User: The target is a GAF domain-containing protein from Betaproteobacteria.

Target sequence: MRPPALPATEAQRIATLRGLLILDTEPEARFDLITAYAASEFKVPIALVSLVDGNRQWFKSCVGMALGEGPREESFCGHAILEPGIFEIFDARSDERFADNPAVLGNPWVRFYAGCPLVMENGESVGTLCLVDRQPRRLSAWERGQLHVLGKMVAAELQGVPASTVQGRPNIPAFYA

Starting minibinder: QRRRLSPETYEKIMKAMKNFRKQMKQKFKEDFGDDEDGDDPDDDEVEEKLEEPFKKFWKVLEEILEKAENQ

Predicted complex (target, then binder):
Amino acid sequence: MRPPALPATEAQRIATLRGLLILDTEPEARFDLITAYAASEFKVPIALVSLVDGNRQWFKSCVGMALGEGPREESFCGHAILEPGIFEIFDARSDERFADNPAVLGNPWVRFYAGCPLVMENGESVGTLCLVDRQPRRLSAWERGQLHVLGKMVAAELQGVPASTVQGRPNIPAFYA
Amino acid sequence: QRRRLSPETYEKIMKAMKNFRKQMKQKFKEDFGDDEDGDDPDDDEVEEKLEEPFKKFWKVLEEILEKAENQ
Repeated sequence: MRPPALPATEAQRIATLRGLLILDTEPEARFDLITAYAASEFKVPIALVSLVDGNRQWFKSCVGMALGEGPREESFCGHAILEPGIFEIFDARSDERFADNPAVLGNPWVRFYAGCPLVMENGESVGTLCLVDRQPRRLSAWERGQLHVLGKMVAAELQGVPASTVQGRPNIPAFYA
Repeated sequence: QRRRLSPETYEKIMKAMKNFRKQMKQKFKEDFGDDEDGDDPDDDEVEEKLEEPFKKFWKVLEEILEKAENQ
């Protein structure tokens, strides 16, 4: 198991995340709606909004697994926040970073992971909207496009700005840059 | 507040999602052709085509959620 590296801007990333005042809050429909849509649309058993704090990943919303948190050092999401786009693991058993990960060797028996980074206005990635399956899988371009847009919606909700009213920020259209 | 979606709100959301998926399947077929070819479209083309439909869909979801929170 390879623990995720820290982003070069980790101090600013943590300040950004904690400034959202979202950590350790109660579940909210505005996030649960998105994870429910994702689970149904992608036909995956698990969909999460996961926030990567200093030493933990904390789940703001989850379908298909218990609420809670886990150590950042064991997380897929800790790796995903380092990526400019969707972080996709087709089969975790075949990836040297994850093949001996506790979540792969035991419950929830992860095989497939896809995480869309939740990028804030200042460019910091605070977590992911992610899909988890117990079967190996590969997303199509259509599926990746949908996951990107759903991730933008989550990012907008975290910042309190609906995606439809975001102006002058190329984030939503800029994922193609 | 501690919330899960109420049964009524959940049903409204599921209906909206079903309608949107139906719309998006039709749009995918219109924009990228017959899916019997099996070829994936270019990622940039997909993202470009998704922006406006999802923006409209998000407005529908916001309205449903706002009504639920005001009740």

Reply: All structures and binding changes discussed here are computed predictions, not experimental observations.

User: What does E47M+E51D do to the binder?

Reply: It ranks about the same, so the starting design remains the template for further swaps. In helix 2, M47 keeps the contact with target H148 and adds V149, while D51 turns a marginal contact with target K152 into a salt bridge. The binder shifts and its F20 and R21 leave target Y37, possibly offsetting those gains.

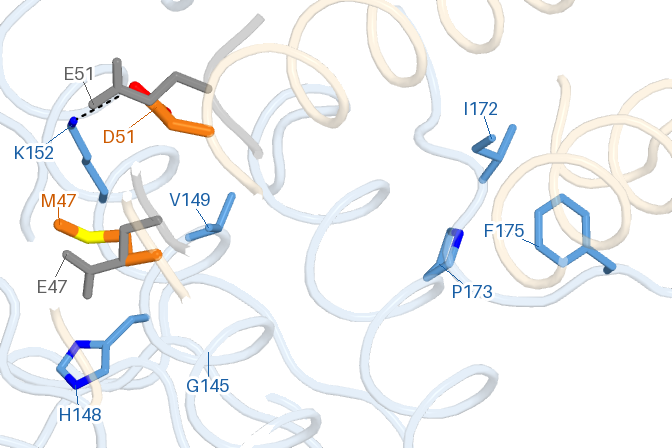
E47M+E51D near target H148, V149 and K152, with old side chains gray, new ones orange and target residues blue. In every panel, a dashed line is a polar contact in that particular model; some don't hold up in repeat predictions, and the text doesn't count them.

User: And M24V+L61M?

Reply: This variant is a poorer predicted binder. In the template, M24 in helix 1 rests against target W142, and L61 in helix 2 against target L33. The variant cannot be placed reliably, so disturbed hydrophobic packing is only a guess.

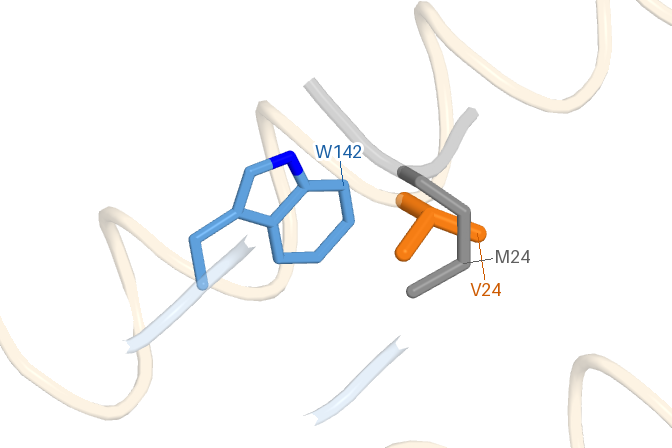
M24V beside target W142.

User: What about D44P?

Reply: Predicted binding is essentially unchanged, and the template stays. Neither residue at this helix 2 position holds a target contact. The binder shifts, losing its P41 contact with target A141 and its D43 salt bridge to target R144, apparently at little cost.

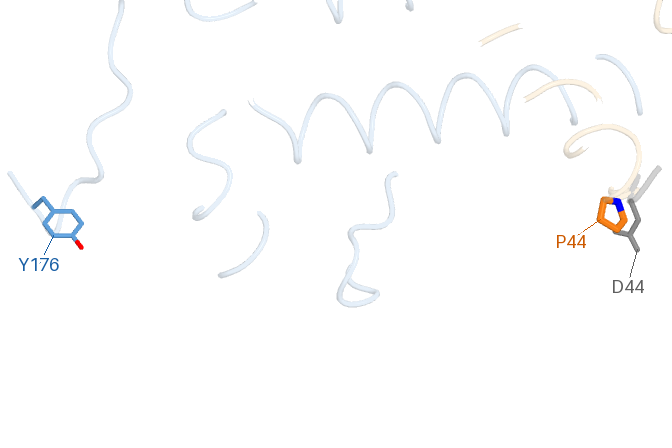
D44P with target Y176.

User: How does Q1S fare?

Reply: It ranks better and becomes the template. The N-terminal glutamine only grazes target E26, and serine has no lasting partner, so local contacts do not explain the gain. Elsewhere, binder D43 reaches target H148 and binder E69 reaches target P170, while some other packing is lost.

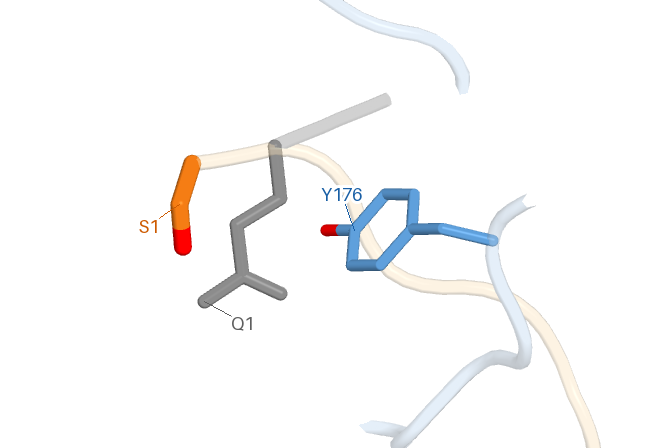
Q1S with target Y176.

User: What happens with R2M+E47T?

Reply: The predicted effect is neutral, so neither swap is kept. In the N-terminal loop, M2 lies against target D32, L33 and A36, whereas arginine only skims the surface. The short T47 gives up glutamate's salt bridge to target K152 and most of its packing. Gain and loss may cancel.

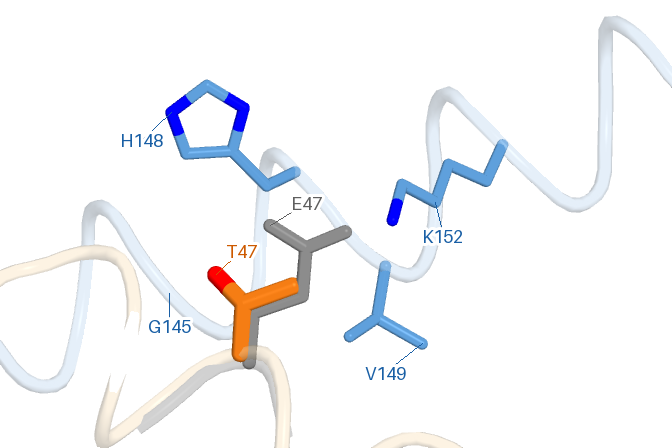
E47T near target G145, H148, V149 and K152.

User: And R2K+R3Y?

Reply: It ranks level with the template and is not adopted. K2 settles against target P27. Y3 trades arginine's contact with target P173 for P27, E28, A29 and D32, hydrogen bonding to D32. Meanwhile, binder D43 and E69 lose their packing with target H148 and P170.

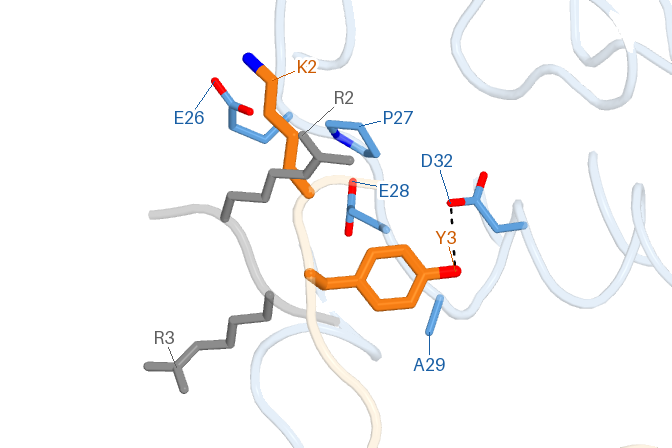
R2K+R3Y near target P27, E28, A29 and D32, with the old binder overlaid on the new pose.

User: What does R3Y do alone?

Reply: Predicted binding again hardly moves, and the template stands. The tyrosine ring covers the same target patch and hydrogen bonds to D32. Losses elsewhere, including binder R21 packing against target S40, may balance this.

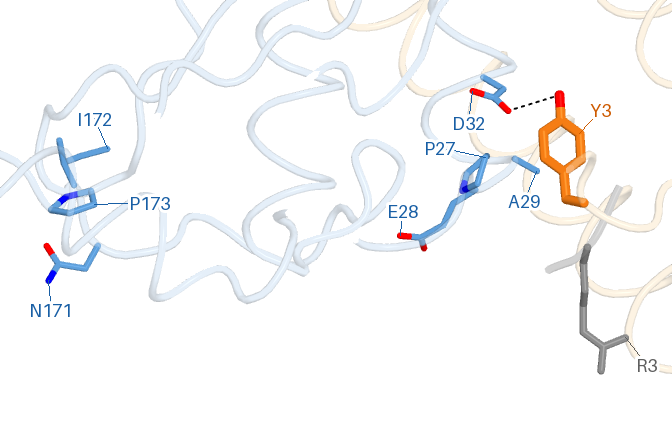
R3Y with target P27, E28, A29, D32 and P173.

User: What about S6M?

Reply: The variant is far less likely to bind, by the model, and has no dependable bound arrangement. S6 makes no stable target contact, so the interface offers no explanation. Serine often caps the start of a helix, and methionine may remove that support from helix 1.

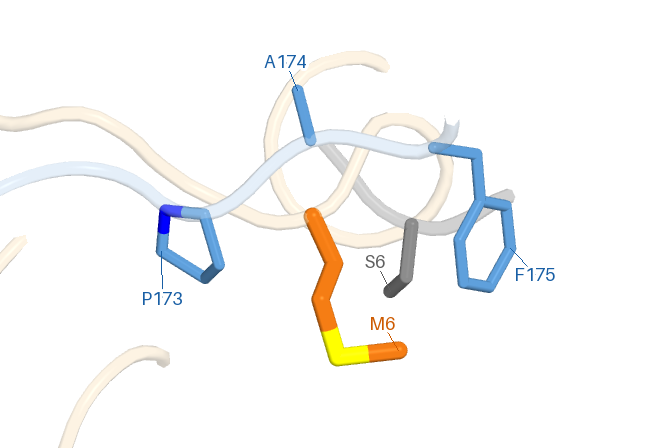
S6M overlaid on the template's pose, near target P173, A174 and F175.

User: How does R4Q+R21K compare?

Reply: It is predicted to bind more weakly. In the loop, Q4 loses only a faint contact with target P173. In helix 1, K21 still meets target Y37 and E41 and hydrogen bonds to S40, but no longer packs against that serine, and the binder shifts. Arginine's broad tip may fit better, though neither swap is isolated.

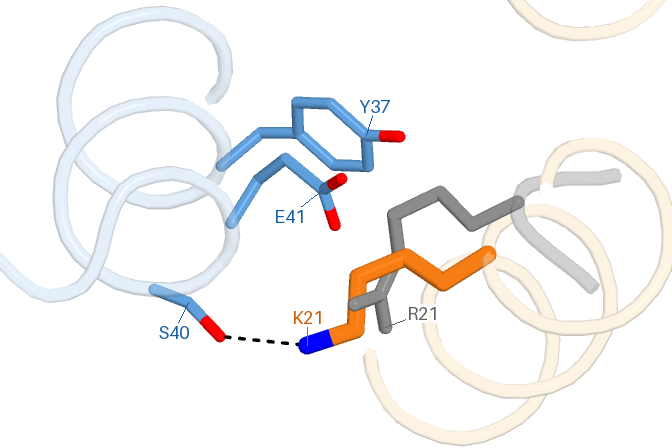
R21K beside target Y37, S40 and E41.

User: And F54M+E69D?

Reply: The predicted effect is negative. F54 in helix 2 spans target Y37, V149, L150 and M153, whereas methionine reaches only V149 and L150. Helix 1 also loses packing against target L33 and Y37. Since D69 retains the contact with target P170, the missing ring is the likelier cause.

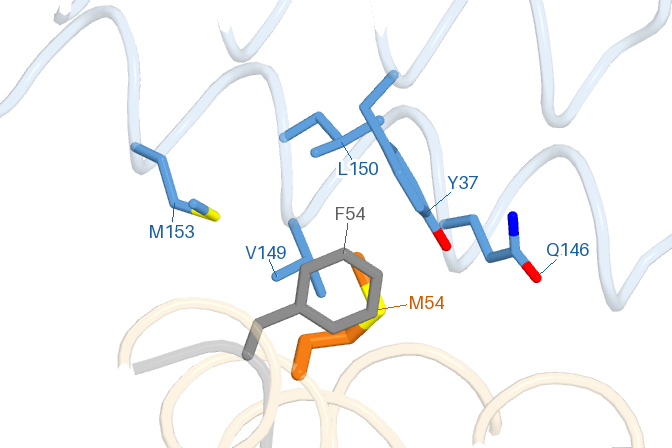
F54M among target Y37, V149, L150 and M153.

User: What comes of E8F+E66S?

Reply: It ranks far worse, with no trustworthy placement on the target. E8 in helix 1 has no regular target partner, and E66 in helix 2 only brushes target R169. These contacts do not account for so large a drop.

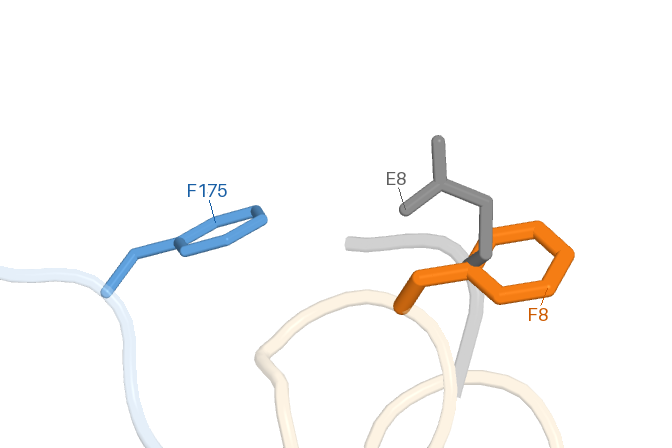
E8F overlaid on the template's pose, with target F175.

User: And E8H?

Reply: This is a poorer predicted binder than the template. Neither side chain steadily engages the target. Both variants that replace E8 suffer, so its negative charge may stabilize the start of helix 1, where acidic residues are generally favorable.

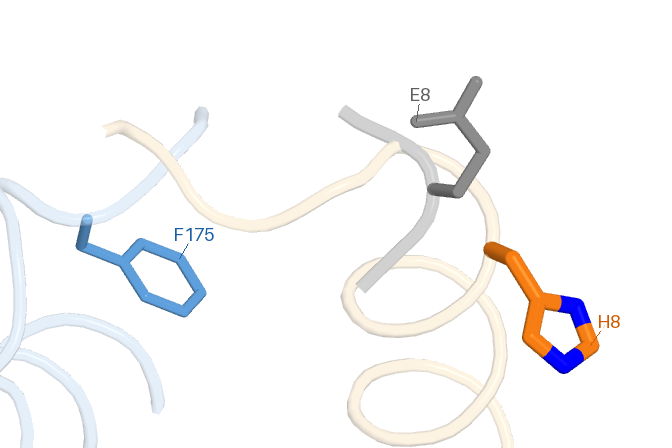
E8H with target F175.

User: What does L50I+F54I do?

Reply: It is predicted to bind much more weakly. I50 keeps leucine's contacts with target W142 and Q146 and adds G145, but I54 retains only target V149. The binder shifts, and helix 1 again loses packing. Isoleucine probably cannot fill the ring's space, though branching near the backbone at either position could also unsettle helix 2.

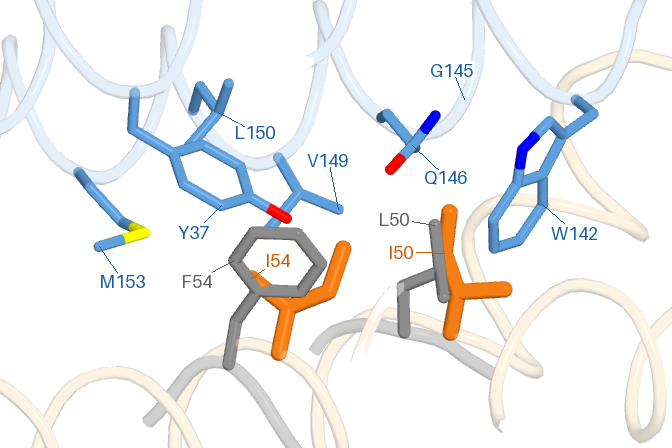
L50I+F54I among target Y37, W142, Q146, V149, L150 and M153.

User: How about E69R?

Reply: It ranks worse. Near the end of helix 2, glutamate lies against target P170, while arginine finds no steady partner. Losing that contact may be the cost, or the positive charge may be unwelcome near target R169.

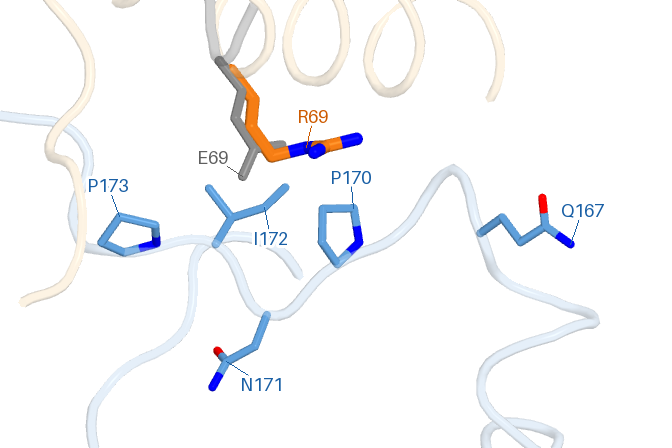
E69R near target Q167, P170 and N171.

User: And E47D+E51Q?

Reply: The predicted effect is strongly negative. Both template glutamates form salt bridges with target K152, and the variant cannot be positioned with confidence. Shortening one and neutralizing the other may leave that lysine unpaired. The tolerated variants carrying E47M or E47T both keep an acid at position 51, which fits this reading.

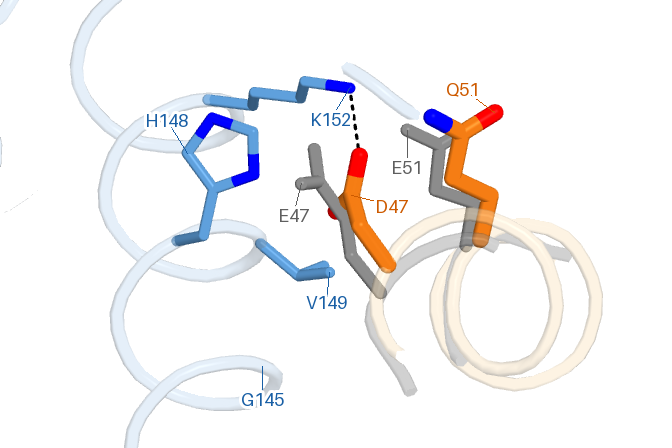
E47D+E51Q near target H148, V149 and K152.

User: What happens with R3Y+E62R?

Reply: This variant is predicted to bind more tightly and becomes the template. Y3 again covers target P27, E28, A29 and D32. In helix 2, E62 pairs with target R169 but sits close to the like-charged target E157; R62 instead forms a salt bridge with E157, and the binder shifts. Since R3Y alone is neutral, the charge reversal probably drives the gain, perhaps with the tyrosine's help.

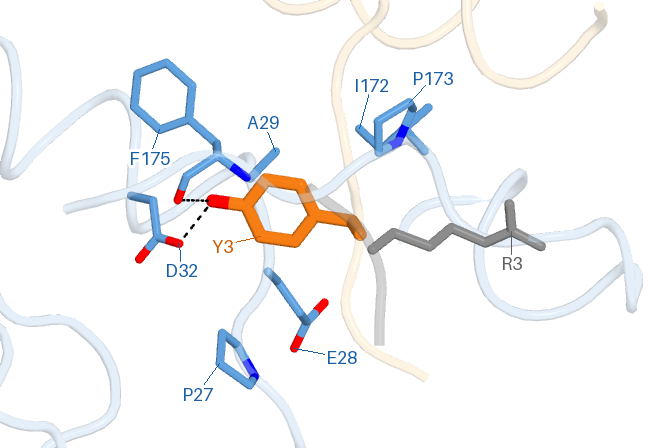
R3Y with target P27, E28, A29, D32 and F175.

User: And K25R+D43E?

Reply: It is a better predicted binder, and both swaps are kept. In helix 1, R25 forms a salt bridge with target E41, where lysine has no stable contact. In helix 2, E43 preserves the bridge to target R144, adds packing against A141, R144 and H148, and hydrogen bonds to H148. The binder shifts, and its R21 and E47 each give up a hydrogen bond. Longer reach plausibly helps at both positions, but their contributions cannot be separated.

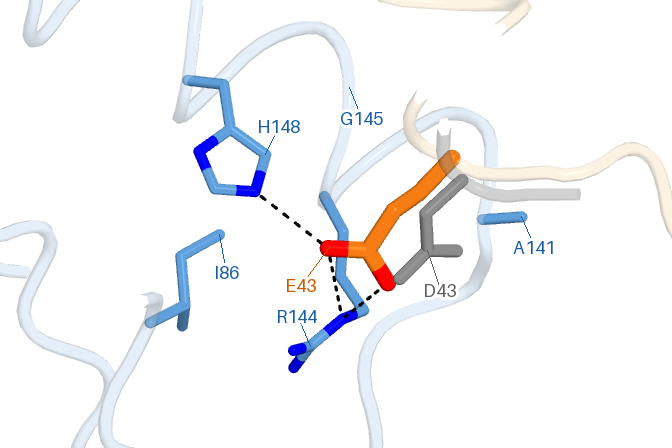
D43E near target A141, R144 and H148.

User: Which design is best overall?

Reply: The one carrying Q1S+R3Y+K25R+D43E+E62R, which ranks far better than the start and has a confidently predicted interface.

Final sequence: SRYRLSPETYEKIMKAMKNFRKQMRQKFKEDFGDDEDGDDPDEDEVEEKLEEPFKKFWKVLREILEKAENQ

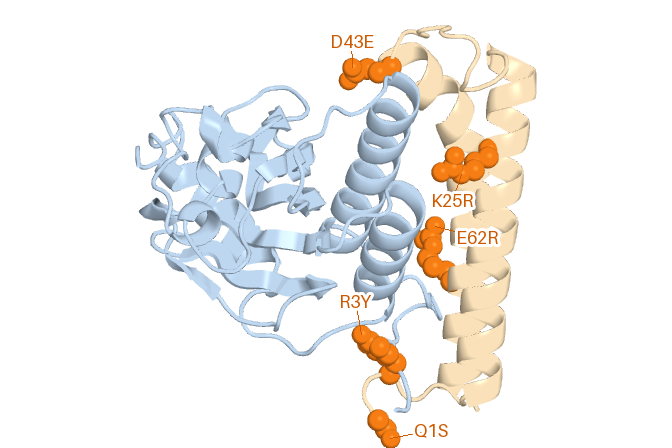
The final complex, with the target pale blue, the binder pale orange and side chains that differ from the start as orange spheres.

User: What does this target want from a binder?

Reply: The predictions favor a hydrophobic core built from both helices. An aromatic F54 spans target Y37, V149, L150 and M153, with binder W58 covering target L33, I34 and M153. Binder I13, M17 and F20 line target L33, A36 and Y37, while binder M24, F28, V46 and L50 surround target W142.

Around that core, they favor long side chains of complementary charge: arginines at 21 and 25 for target E41, arginine at 62 near target E157, glutamate at 43 for target R144 and H148, and glutamates at 47 and 51 for target K152. The R62 bridge does not persist in the final model, so its role is less certain. In the N-terminal loop, Y3 hydrogen bonds to target D32, and the backbone of residues 3 to 5 pairs with target F175 and Y176.

The predictions argue against smaller side chains at 54, altering both partners of target K152 so that neither reaches it, and arginine at 69. They also favor keeping binder S6 and E8, which seem to matter despite having no steady target contact.